Side-chain replacements in an antibody Fv against an E. coli DinI-like protein

A tryptophan on one of the target's helices is the landmark of this site, with nonpolar side chains and several charges around it. The target is the DinI-like protein Z3305/ECs2939 from prophage CP-933V of Escherichia coli O157:H7, and the binder is an antibody Fv. All structures and outcomes here are model predictions, so experiments could tell a different story.

Target sequence: MRVEICIAKEKITKMPNGAVDALKEELTRRISKRYDDVEVIVKATSNDGLSVTRTADKDSAKTFVQETLKDTWESADEWFVR

Starting design: VH: QVQLVQSGAEVKKPGSSVKVSCKASGYTFTNSLMHWVRQAPGQGLEWMGEINPENGNTDYNQRFKGRVTITADESTSTAYMELSSLRSEDTAVYYCARGYGPGYFFTGIWGQGTLVTVSS VL: DIVMTQTPLSLSVTPGQPASISCRSSQSLQETPFFRLLHWYLQKPGQSPQLLIYEISKRASGVPDRFSGSGSGTDFTLKISRVEAEDVGVYYCMQDNQLPLTFGQGTKLEIK

Co-folded model of the target and the binder:
Amino acid sequence: MRVEICIAKEKITKMPNGAVDALKEELTRRISKRYDDVEVIVKATSNDGLSVTRTADKDSAKTFVQETLKDTWESADEWFVR
Amino acid sequence: QVQLVQSGAEVKKPGSSVKVSCKASGYTFTNSLMHWVRQAPGQGLEWMGEINPENGNTDYNQRFKGRVTITADESTSTAYMELSSLRSEDTAVYYCARGYGPGYFFTGIWGQGTLVTVSS
Amino acid sequence: DIVMTQTPLSLSVTPGQPASISCRSSQSLQETPFFRLLHWYLQKPGQSPQLLIYEISKRASGVPDRFSGSGSGTDFTLKISRVEAEDVGVYYCMQDNQLPLTFGQGTKLEIK
Repeated sequence: MRVEICIAKEKITKMPNGAVDALKEELTRRISKRYDDVEVIVKATSNDGLSVTRTADKDSAKTFVQETLKDTWESADEWFVR
Repeated sequence: QVQLVQSGAEVKKPGSSVKVSCKASGYTFTNSLMHWVRQAPGQGLEWMGEINPENGNTDYNQRFKGRVTITADESTSTAYMELSSLRSEDTAVYYCARGYGPGYFFTGIWGQGTLVTVSS
Repeated sequence: DIVMTQTPLSLSVTPGQPASISCRSSQSLQETPFFRLLHWYLQKPGQSPQLLIYEISKRASGVPDRFSGSGSGTDFTLKISRVEAEDVGVYYCMQDNQLPLTFGQGTKLEIK
């Protein structure tokens, strides 16, 4: 499974140092509980976006990844400790 | 427990400035944006601006153009909002509110509010 | 700026009856995978606003399931299936699709 997360450049500059790398690691950890061979890529782009590829059931996987991403953001105090 | 505790009520004269503080506890202060929102008596909510406490970067509502300054002190986990050139219509309760996760705009936890009264 | 328009501005409800509050945006709110768009706050008398519904339809922690949110594009709705006395206060919608963040005018809910 390949997860590509596009974050608008204007929003990514509001993220603390190390947050992008920590997010990639935590998302990989959470998604890997349900899917094999997970690769998470985060890009700075003009618009927000999410794509999920290299999986048999793209719609179900995309829904799971979207909810996982949101839950991960909501719980940043648990995994993004500095 | 995540908590935002604001400074006490203030009475100010027109043309002066006010600086309201917001002390955060229960989370890593630099991990979230801090927002400021005000509410005039009997009125709705108005977003004033936000700060990234890690780097000091701000965004302001243009309606306050040049009158609002938002700052943060990482060492005390405290955000500040300063409003200058006060007018009677600036009489309001001023709230700080924590953004939702790193780099998100979403406002989740709110301070108790600080009443600022501007009168002659 | 995105203008958020709430209707009604005031609502008087007999306990046990349903309530519905509408929020309309001046331009379509674009849903993204992780940056959701529209939230509902309740400000009880004498209190700070508190998060009620986030991301259109998700209940905040501790919010009863009699509260529900729905909508897309420019039209959003908060529903209370059975109003209780503790629901009294002012309800605000808020968009975070773009800066500046903007709130609806508020809807005051009262008990008959």

Binder residues carry H: (heavy chain) or L: (light chain), and target residues have no prefix. Numbering is sequential along each chain, without an antibody numbering scheme. Each step is built on, and compared with, the best design so far, called the current lead.

Step 1. H:G103L in CDR-H3 comes with L:F35Y in CDR-L1. The glycine grazes K14 and M15, while the phenylalanine rests against I7, K11 and D48. Binding is predicted to be roughly preserved, and the starting design stays. The leucine reaches M15 and W73 and the tyrosine hydrogen-bonds to K11 and D48, but packing lost elsewhere may offset this.

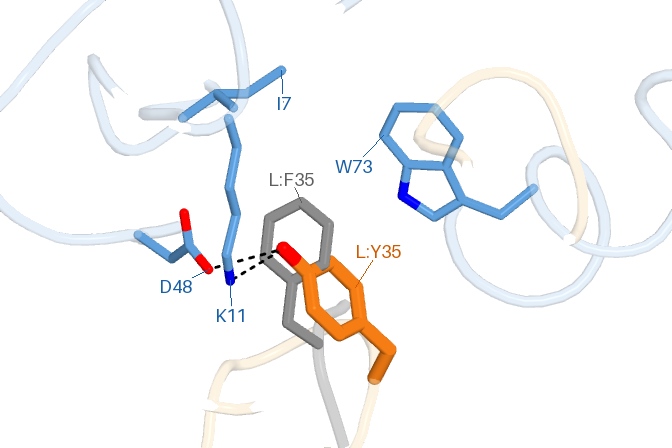
L:F35Y near I7, K11, D48 and W73, with the old side chain gray, the new one orange and target residues blue. Here and below, any dashes link polar atoms that lie close in one sampled model; the text goes by what most predictions agree on, which may be fewer bonds.

Step 2. L:F34M replaces a CDR-L1 ring lying against I5, C6, I7, D48, G49 and L69. Modelled in complex, this is probably a weaker binder, and it is dropped. Methionine reaches L23 and W73 but leaves C6, D48 and G49, so a flat ring may cover this patch better.

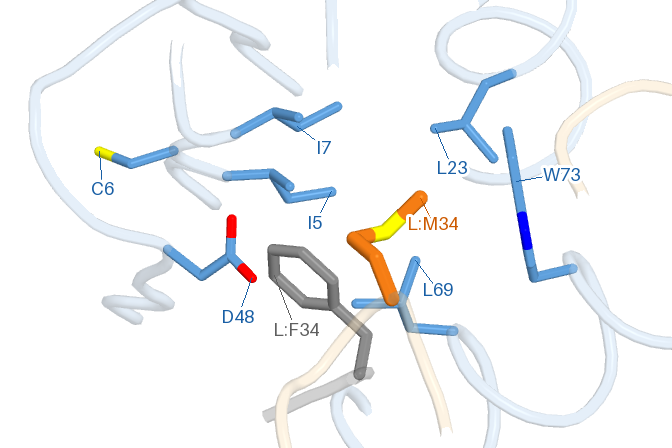
L:F34M among I5, C6, I7, L23, D48, L69 and W73.

Step 3. H:Y104A removes a CDR-H3 ring that touches and hydrogen-bonds to W73. The variant shows essentially unchanged predicted binding, and the tyrosine stays. Alanine hardly reaches W73, suggesting that the ring contributes little in this background.

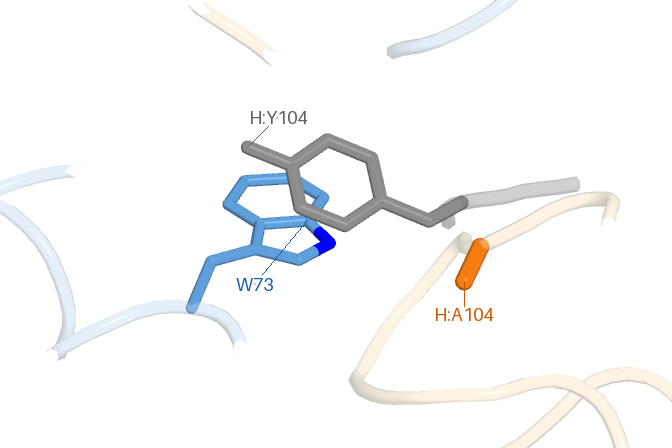
H:Y104A beside the target's W73.

Step 4. H:G101N adds a side chain in CDR-H3 where glycine only brushes W73. The variant is predicted to associate more readily and becomes the current lead. Asparagine settles against W73, plausibly filling space that glycine leaves empty.

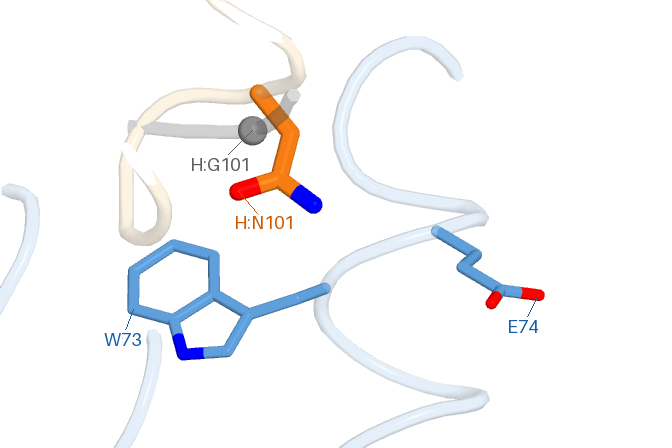
H:G101N with W73 and E74.

Step 5. H:E54Q neutralizes a CDR-H2 glutamate that touches P16 and N17, hydrogen-bonds to the N17 backbone and forms a salt bridge with R82. Predicted binding is impaired, so glutamate stays. Glutamine keeps everything but the salt bridge, and H:T30 and H:N31 also lose hydrogen bonds to R82. The charge probably holds that arginine in place.

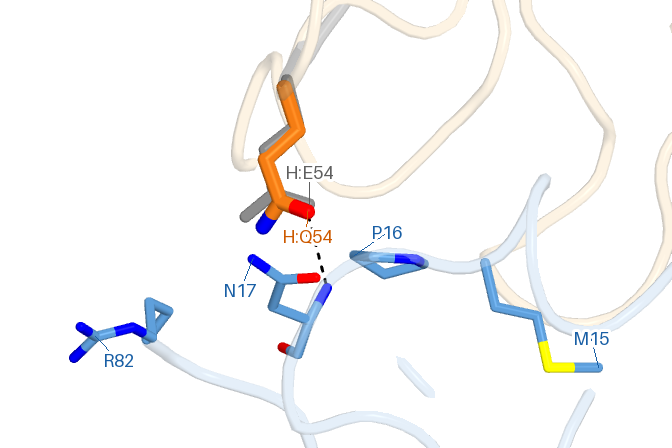
H:E54Q near M15, P16, N17 and R82.

Step 6. H:P102I replaces a CDR-H3 proline that contacts P16, W73 and A76. The modelled variant is a stronger binder and is carried forward. Isoleucine keeps P16 and A76 and trades W73 for W79 and F80, apparently fitting this nonpolar surface more fully.

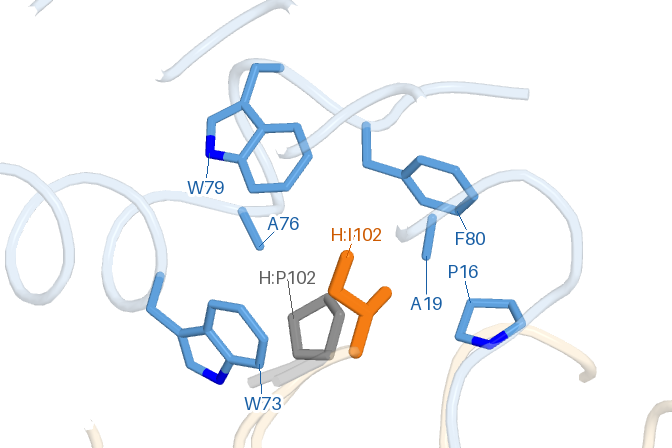
H:P102I among P16, A19, W73, A76, W79 and F80.

Step 7. L:F35Y is made alone, at a ring now touching K11, D48 and W73. The variant shows far poorer predicted binding and is discarded. Tyrosine makes only a hydrogen bond to K11, and H:N101 loses its bond to the W73 backbone. In this background, accommodating the hydroxyl seems to cost the ring its packing.

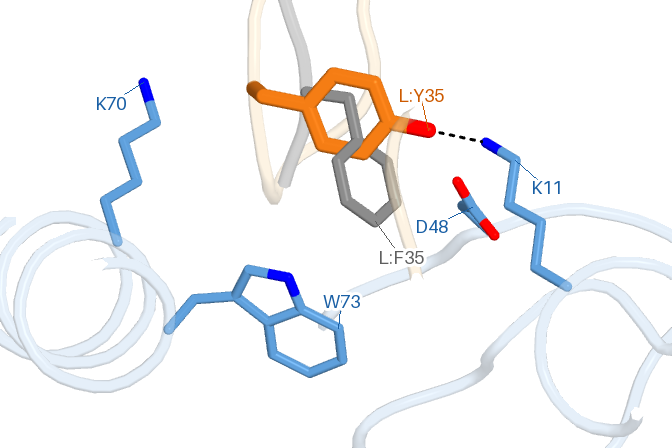
L:F35Y with K11, D48, K70 and W73.

Step 8. L:T32S trims a methyl group from a CDR-L1 threonine that touches and hydrogen-bonds to D48. The variant is expected to associate less readily, so threonine stays. Serine keeps both interactions, and the local contacts do not explain the loss.

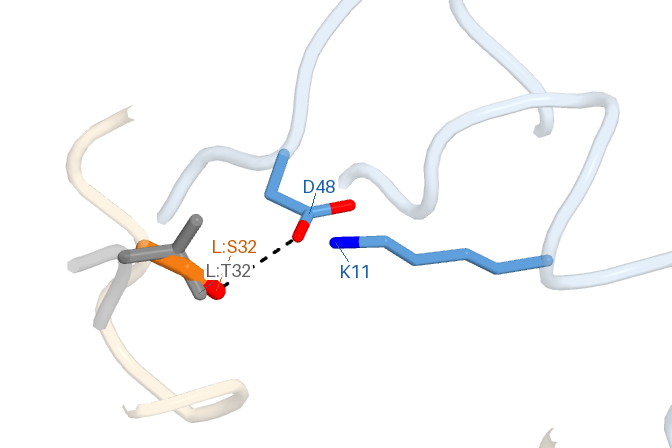
L:T32S beside K11 and D48.

Step 9. L:F34I puts a branched side chain where the ring meets I5, C6, D48 and L69. Computed binding is impaired, and the current lead stands. Isoleucine retains only L69. As with methionine, the likely problem is that an aliphatic group cannot cover the same surface as phenylalanine.

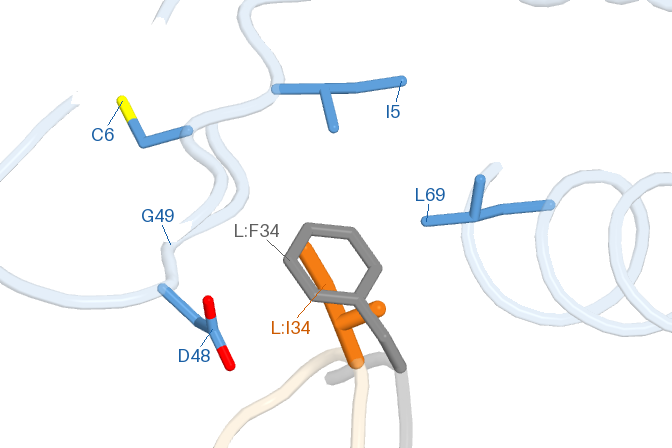
L:F34I among I5, C6, D48, G49 and L69.

Step 10. H:G99R replaces a CDR-H3 glycine with no lasting target contact. The model makes this a much weaker binder, and it is dropped. Arginine finds no steady partner either, so the effect is presumably indirect, perhaps through crowding at the base of the loop.

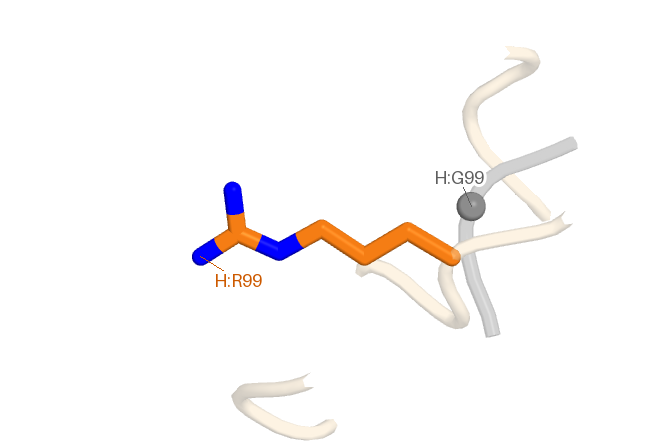
H:G99R, with no target residue close enough to draw.

Step 11. H:I102P is paired with L:K58R in CDR-L2. The isoleucine contacts P16, A76, W79 and F80, and the lysine forms a salt bridge with E74. The variant shows poorer predicted binding, and neither replacement is kept. Arginine pairs with E67, D71 and E74 but sits near the positive K70, while proline gives up W79 and F80. Step 6 makes proline a suspect, though arginine's share is unknown.

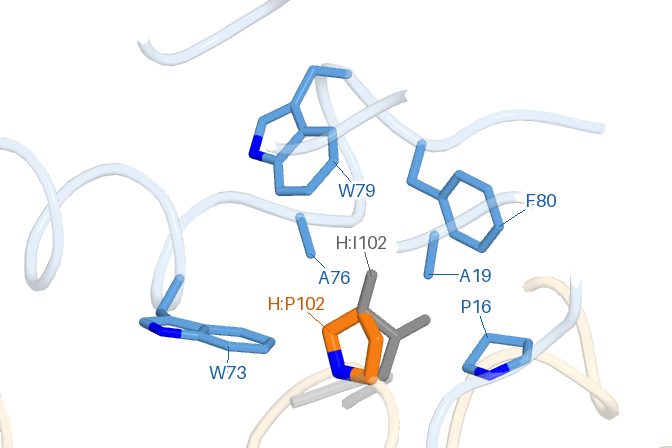
H:I102P among P16, A19, W73, A76, W79 and F80.

Step 12. H:I102L moves the branch point of the side chain touching P16, A76, W79 and F80. This variant is predicted to associate far less readily, so isoleucine stays. Leucine exchanges P16 for W73, and several heavy-chain hydrogen bonds rearrange. Shape seems to matter here beyond hydrophobicity.

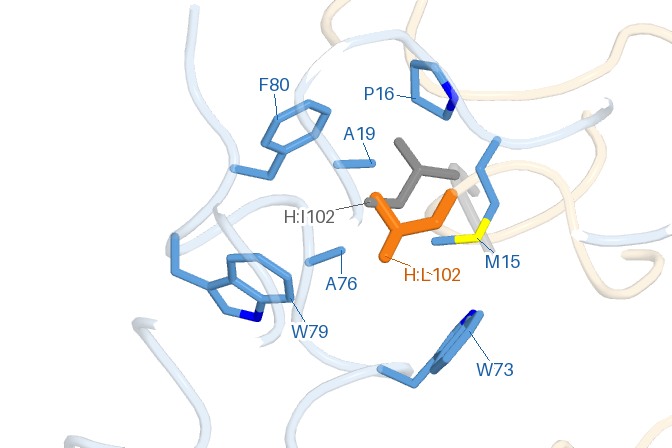
H:I102L near P16, W73, A76, W79 and F80.

Step 13. L:A60F in CDR-L2 and L:L101Y in CDR-L3 change two residues without stable target contacts. Predicted binding is slightly improved, and both join the current lead. The tyrosine hydrogen-bonds to K14, while the phenylalanine gains no steady contact. That bond could explain the gain, but neither replacement is tested alone.

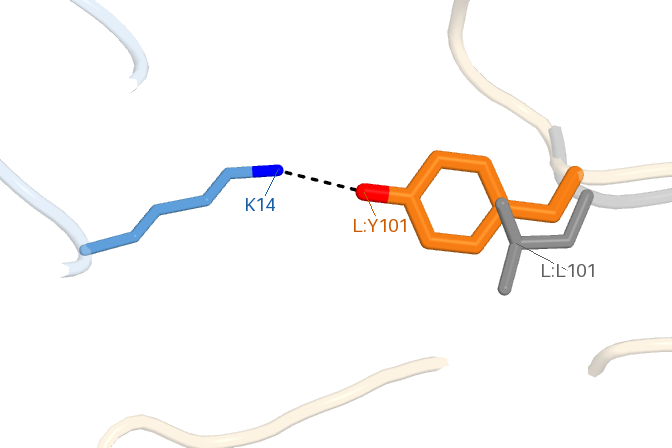
L:L101Y beside the target's K14.

Step 14. H:Y104K puts a positive charge where the ring lies against W73 and E74. The modelled variant is a far weaker binder and is set aside. Lysine scarcely reaches W73, the Fv shifts on the target, and H:I102 loses P16 and A76. Since alanine is tolerated in step 3, introducing lysine may matter more than losing the ring, although the backgrounds differ.

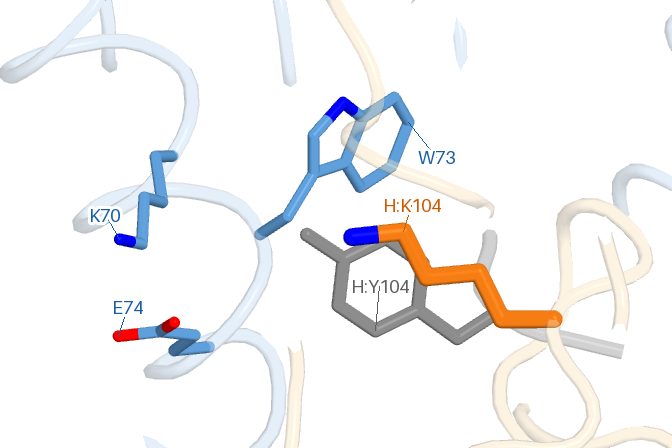
H:Y104K with K70, W73 and E74.

Step 15. H:N31L in CDR-H1 accompanies L:R36E in CDR-L1. The asparagine touches F80 and hydrogen-bonds to R82, and the arginine sits near the like-charged K70. The variant shows about the same predicted binding and is not adopted. Leucine contacts P16, F80 and R82, and glutamate forms a salt bridge with K70. Lost hydrogen bonds to R82, including those from H:T30, may cancel these gains.

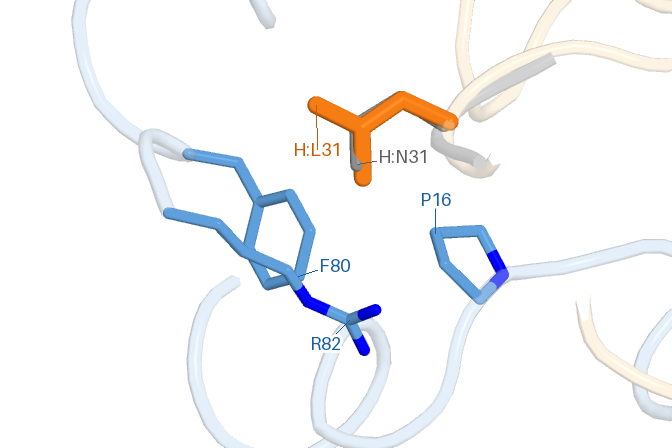
H:N31L near P16, F80 and R82.

Step 16. H:G103L and L:F35Y are now made together on the current lead, where the glycine skims W73 and the phenylalanine touches K11, D48 and W73. The variant is predicted to associate more readily, and both are kept. Leucine lies against M15, W73, A76 and W79, while tyrosine retains the ring's contacts and hydrogen-bonds to W73. Given steps 1 and 7, the tyrosine's fit appears to depend on the leucine and on the intervening replacements.

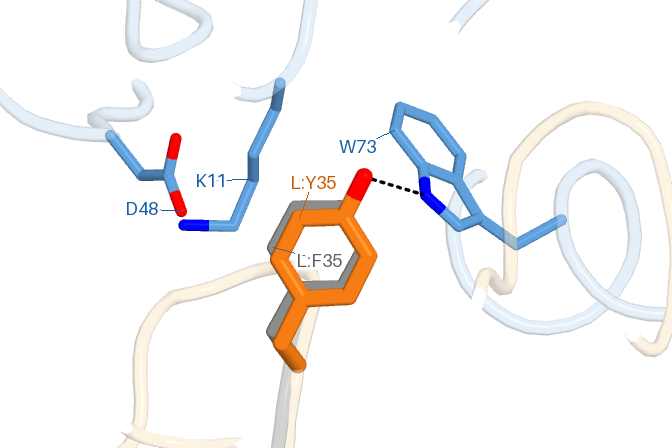
L:F35Y with K11, D48 and W73.

Step 17. H:L103P and L:Y35F alter the leucine spanning M15, W73, A76 and W79 and the tyrosine contacting K11, D48 and W73. Predicted binding is severely impaired, and the current lead stands. Proline touches only W73, and phenylalanine only K70. Lost packing and a constrained CDR-H3 backbone could both contribute.

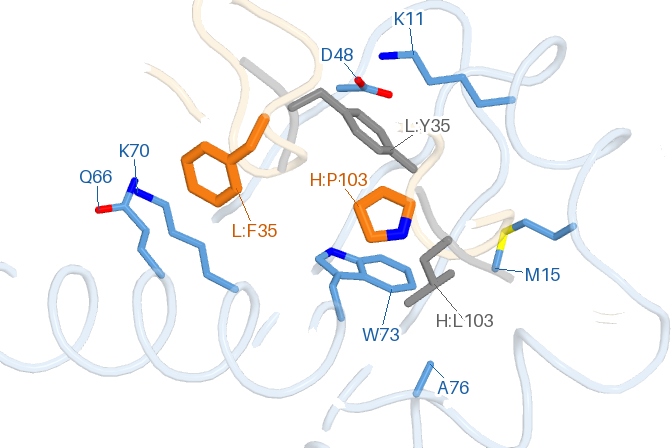
H:L103P and L:Y35F near K11, M15, D48, K70, W73 and A76.

Step 18. H:N101V comes with L:K58H. The asparagine hydrogen-bonds to the W73 backbone and touches A76, while the lysine lies along K70 and pairs with E74. The modelled variant is a much weaker binder and is dropped. The Fv changes position, valine meets P16 and F80, and histidine keeps only K70. Losing either polar anchor might be responsible.

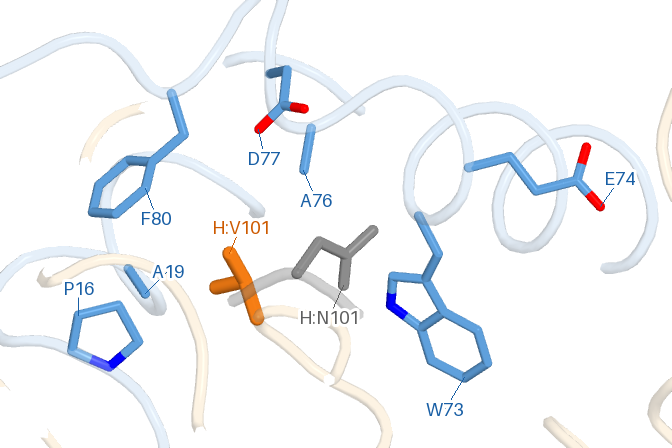
H:N101V among P16, W73, E74, A76, D77 and F80.

Step 19. H:Y104K and L:T32K replace the ring against W73 and E74 and the threonine bonded to D48. The variant shows poorer predicted binding and is not kept. H:K104 forms a salt bridge with E74 and L:K32 with D48, but the latter also approaches K11, and H:I102 loses W79. Repulsion and disturbed packing may outweigh the new ion pairs.

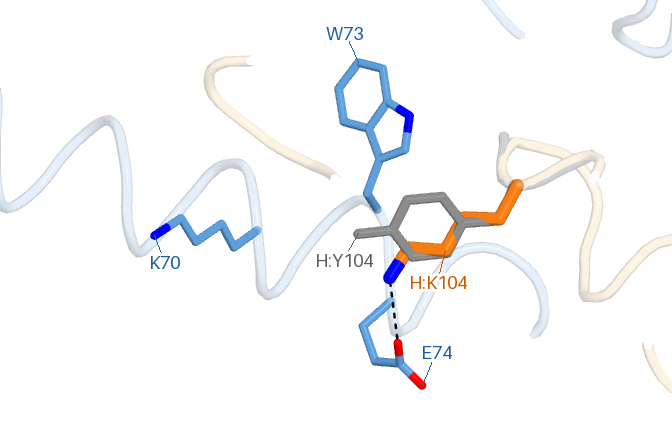
H:Y104K beside K70, W73 and E74.

The best design overall comes from step 16 and is predicted to bind far better than the start. It carries H:G101N, H:P102I, H:G103L, L:F35Y, L:A60F and L:L101Y.

Final design: VH: QVQLVQSGAEVKKPGSSVKVSCKASGYTFTNSLMHWVRQAPGQGLEWMGEINPENGNTDYNQRFKGRVTITADESTSTAYMELSSLRSEDTAVYYCARGYNILYFFTGIWGQGTLVTVSS VL: DIVMTQTPLSLSVTPGQPASISCRSSQSLQETPFYRLLHWYLQKPGQSPQLLIYEISKRFSGVPDRFSGSGSGTDFTLKISRVEAEDVGVYYCMQDNQLPYTFGQGTKLEIK

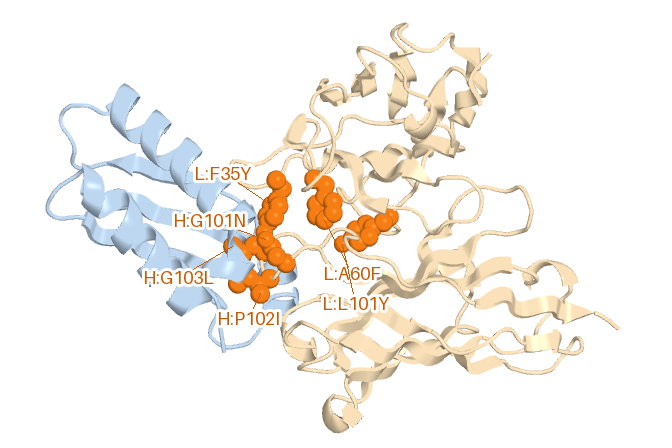
The final complex, with the target pale blue, the binder pale orange and side chains that differ from the start as orange spheres.

Against this target, the predictions favor a CDR-H3 closely fitted to the surface formed by M15, P16, W73, A76, W79 and F80. That means asparagine at H:101 to bond with the W73 backbone, isoleucine at H:102, and leucine at H:103 together with tyrosine at L:35. In CDR-L1, they also favor phenylalanine at L:34 over the I5, C6 and L69 patch, and threonine at L:32 beside D48.

Around that core, the preferred design gives the target's charges partners. H:E54 holds R82, H:E50 and L:Y101 meet K14, and L:K58 pairs with E74, though only H:E54 is tested alone.

The predictions argue against arginine in place of H:G99, lysine at H:104, leucine or proline at H:102, and tyrosine at L:35 without its leucine partner. Variants with extra salt bridges fare no better when they also give up existing packing or hydrogen bonds, so the fit around W73 and the network at R82 are worth preserving first.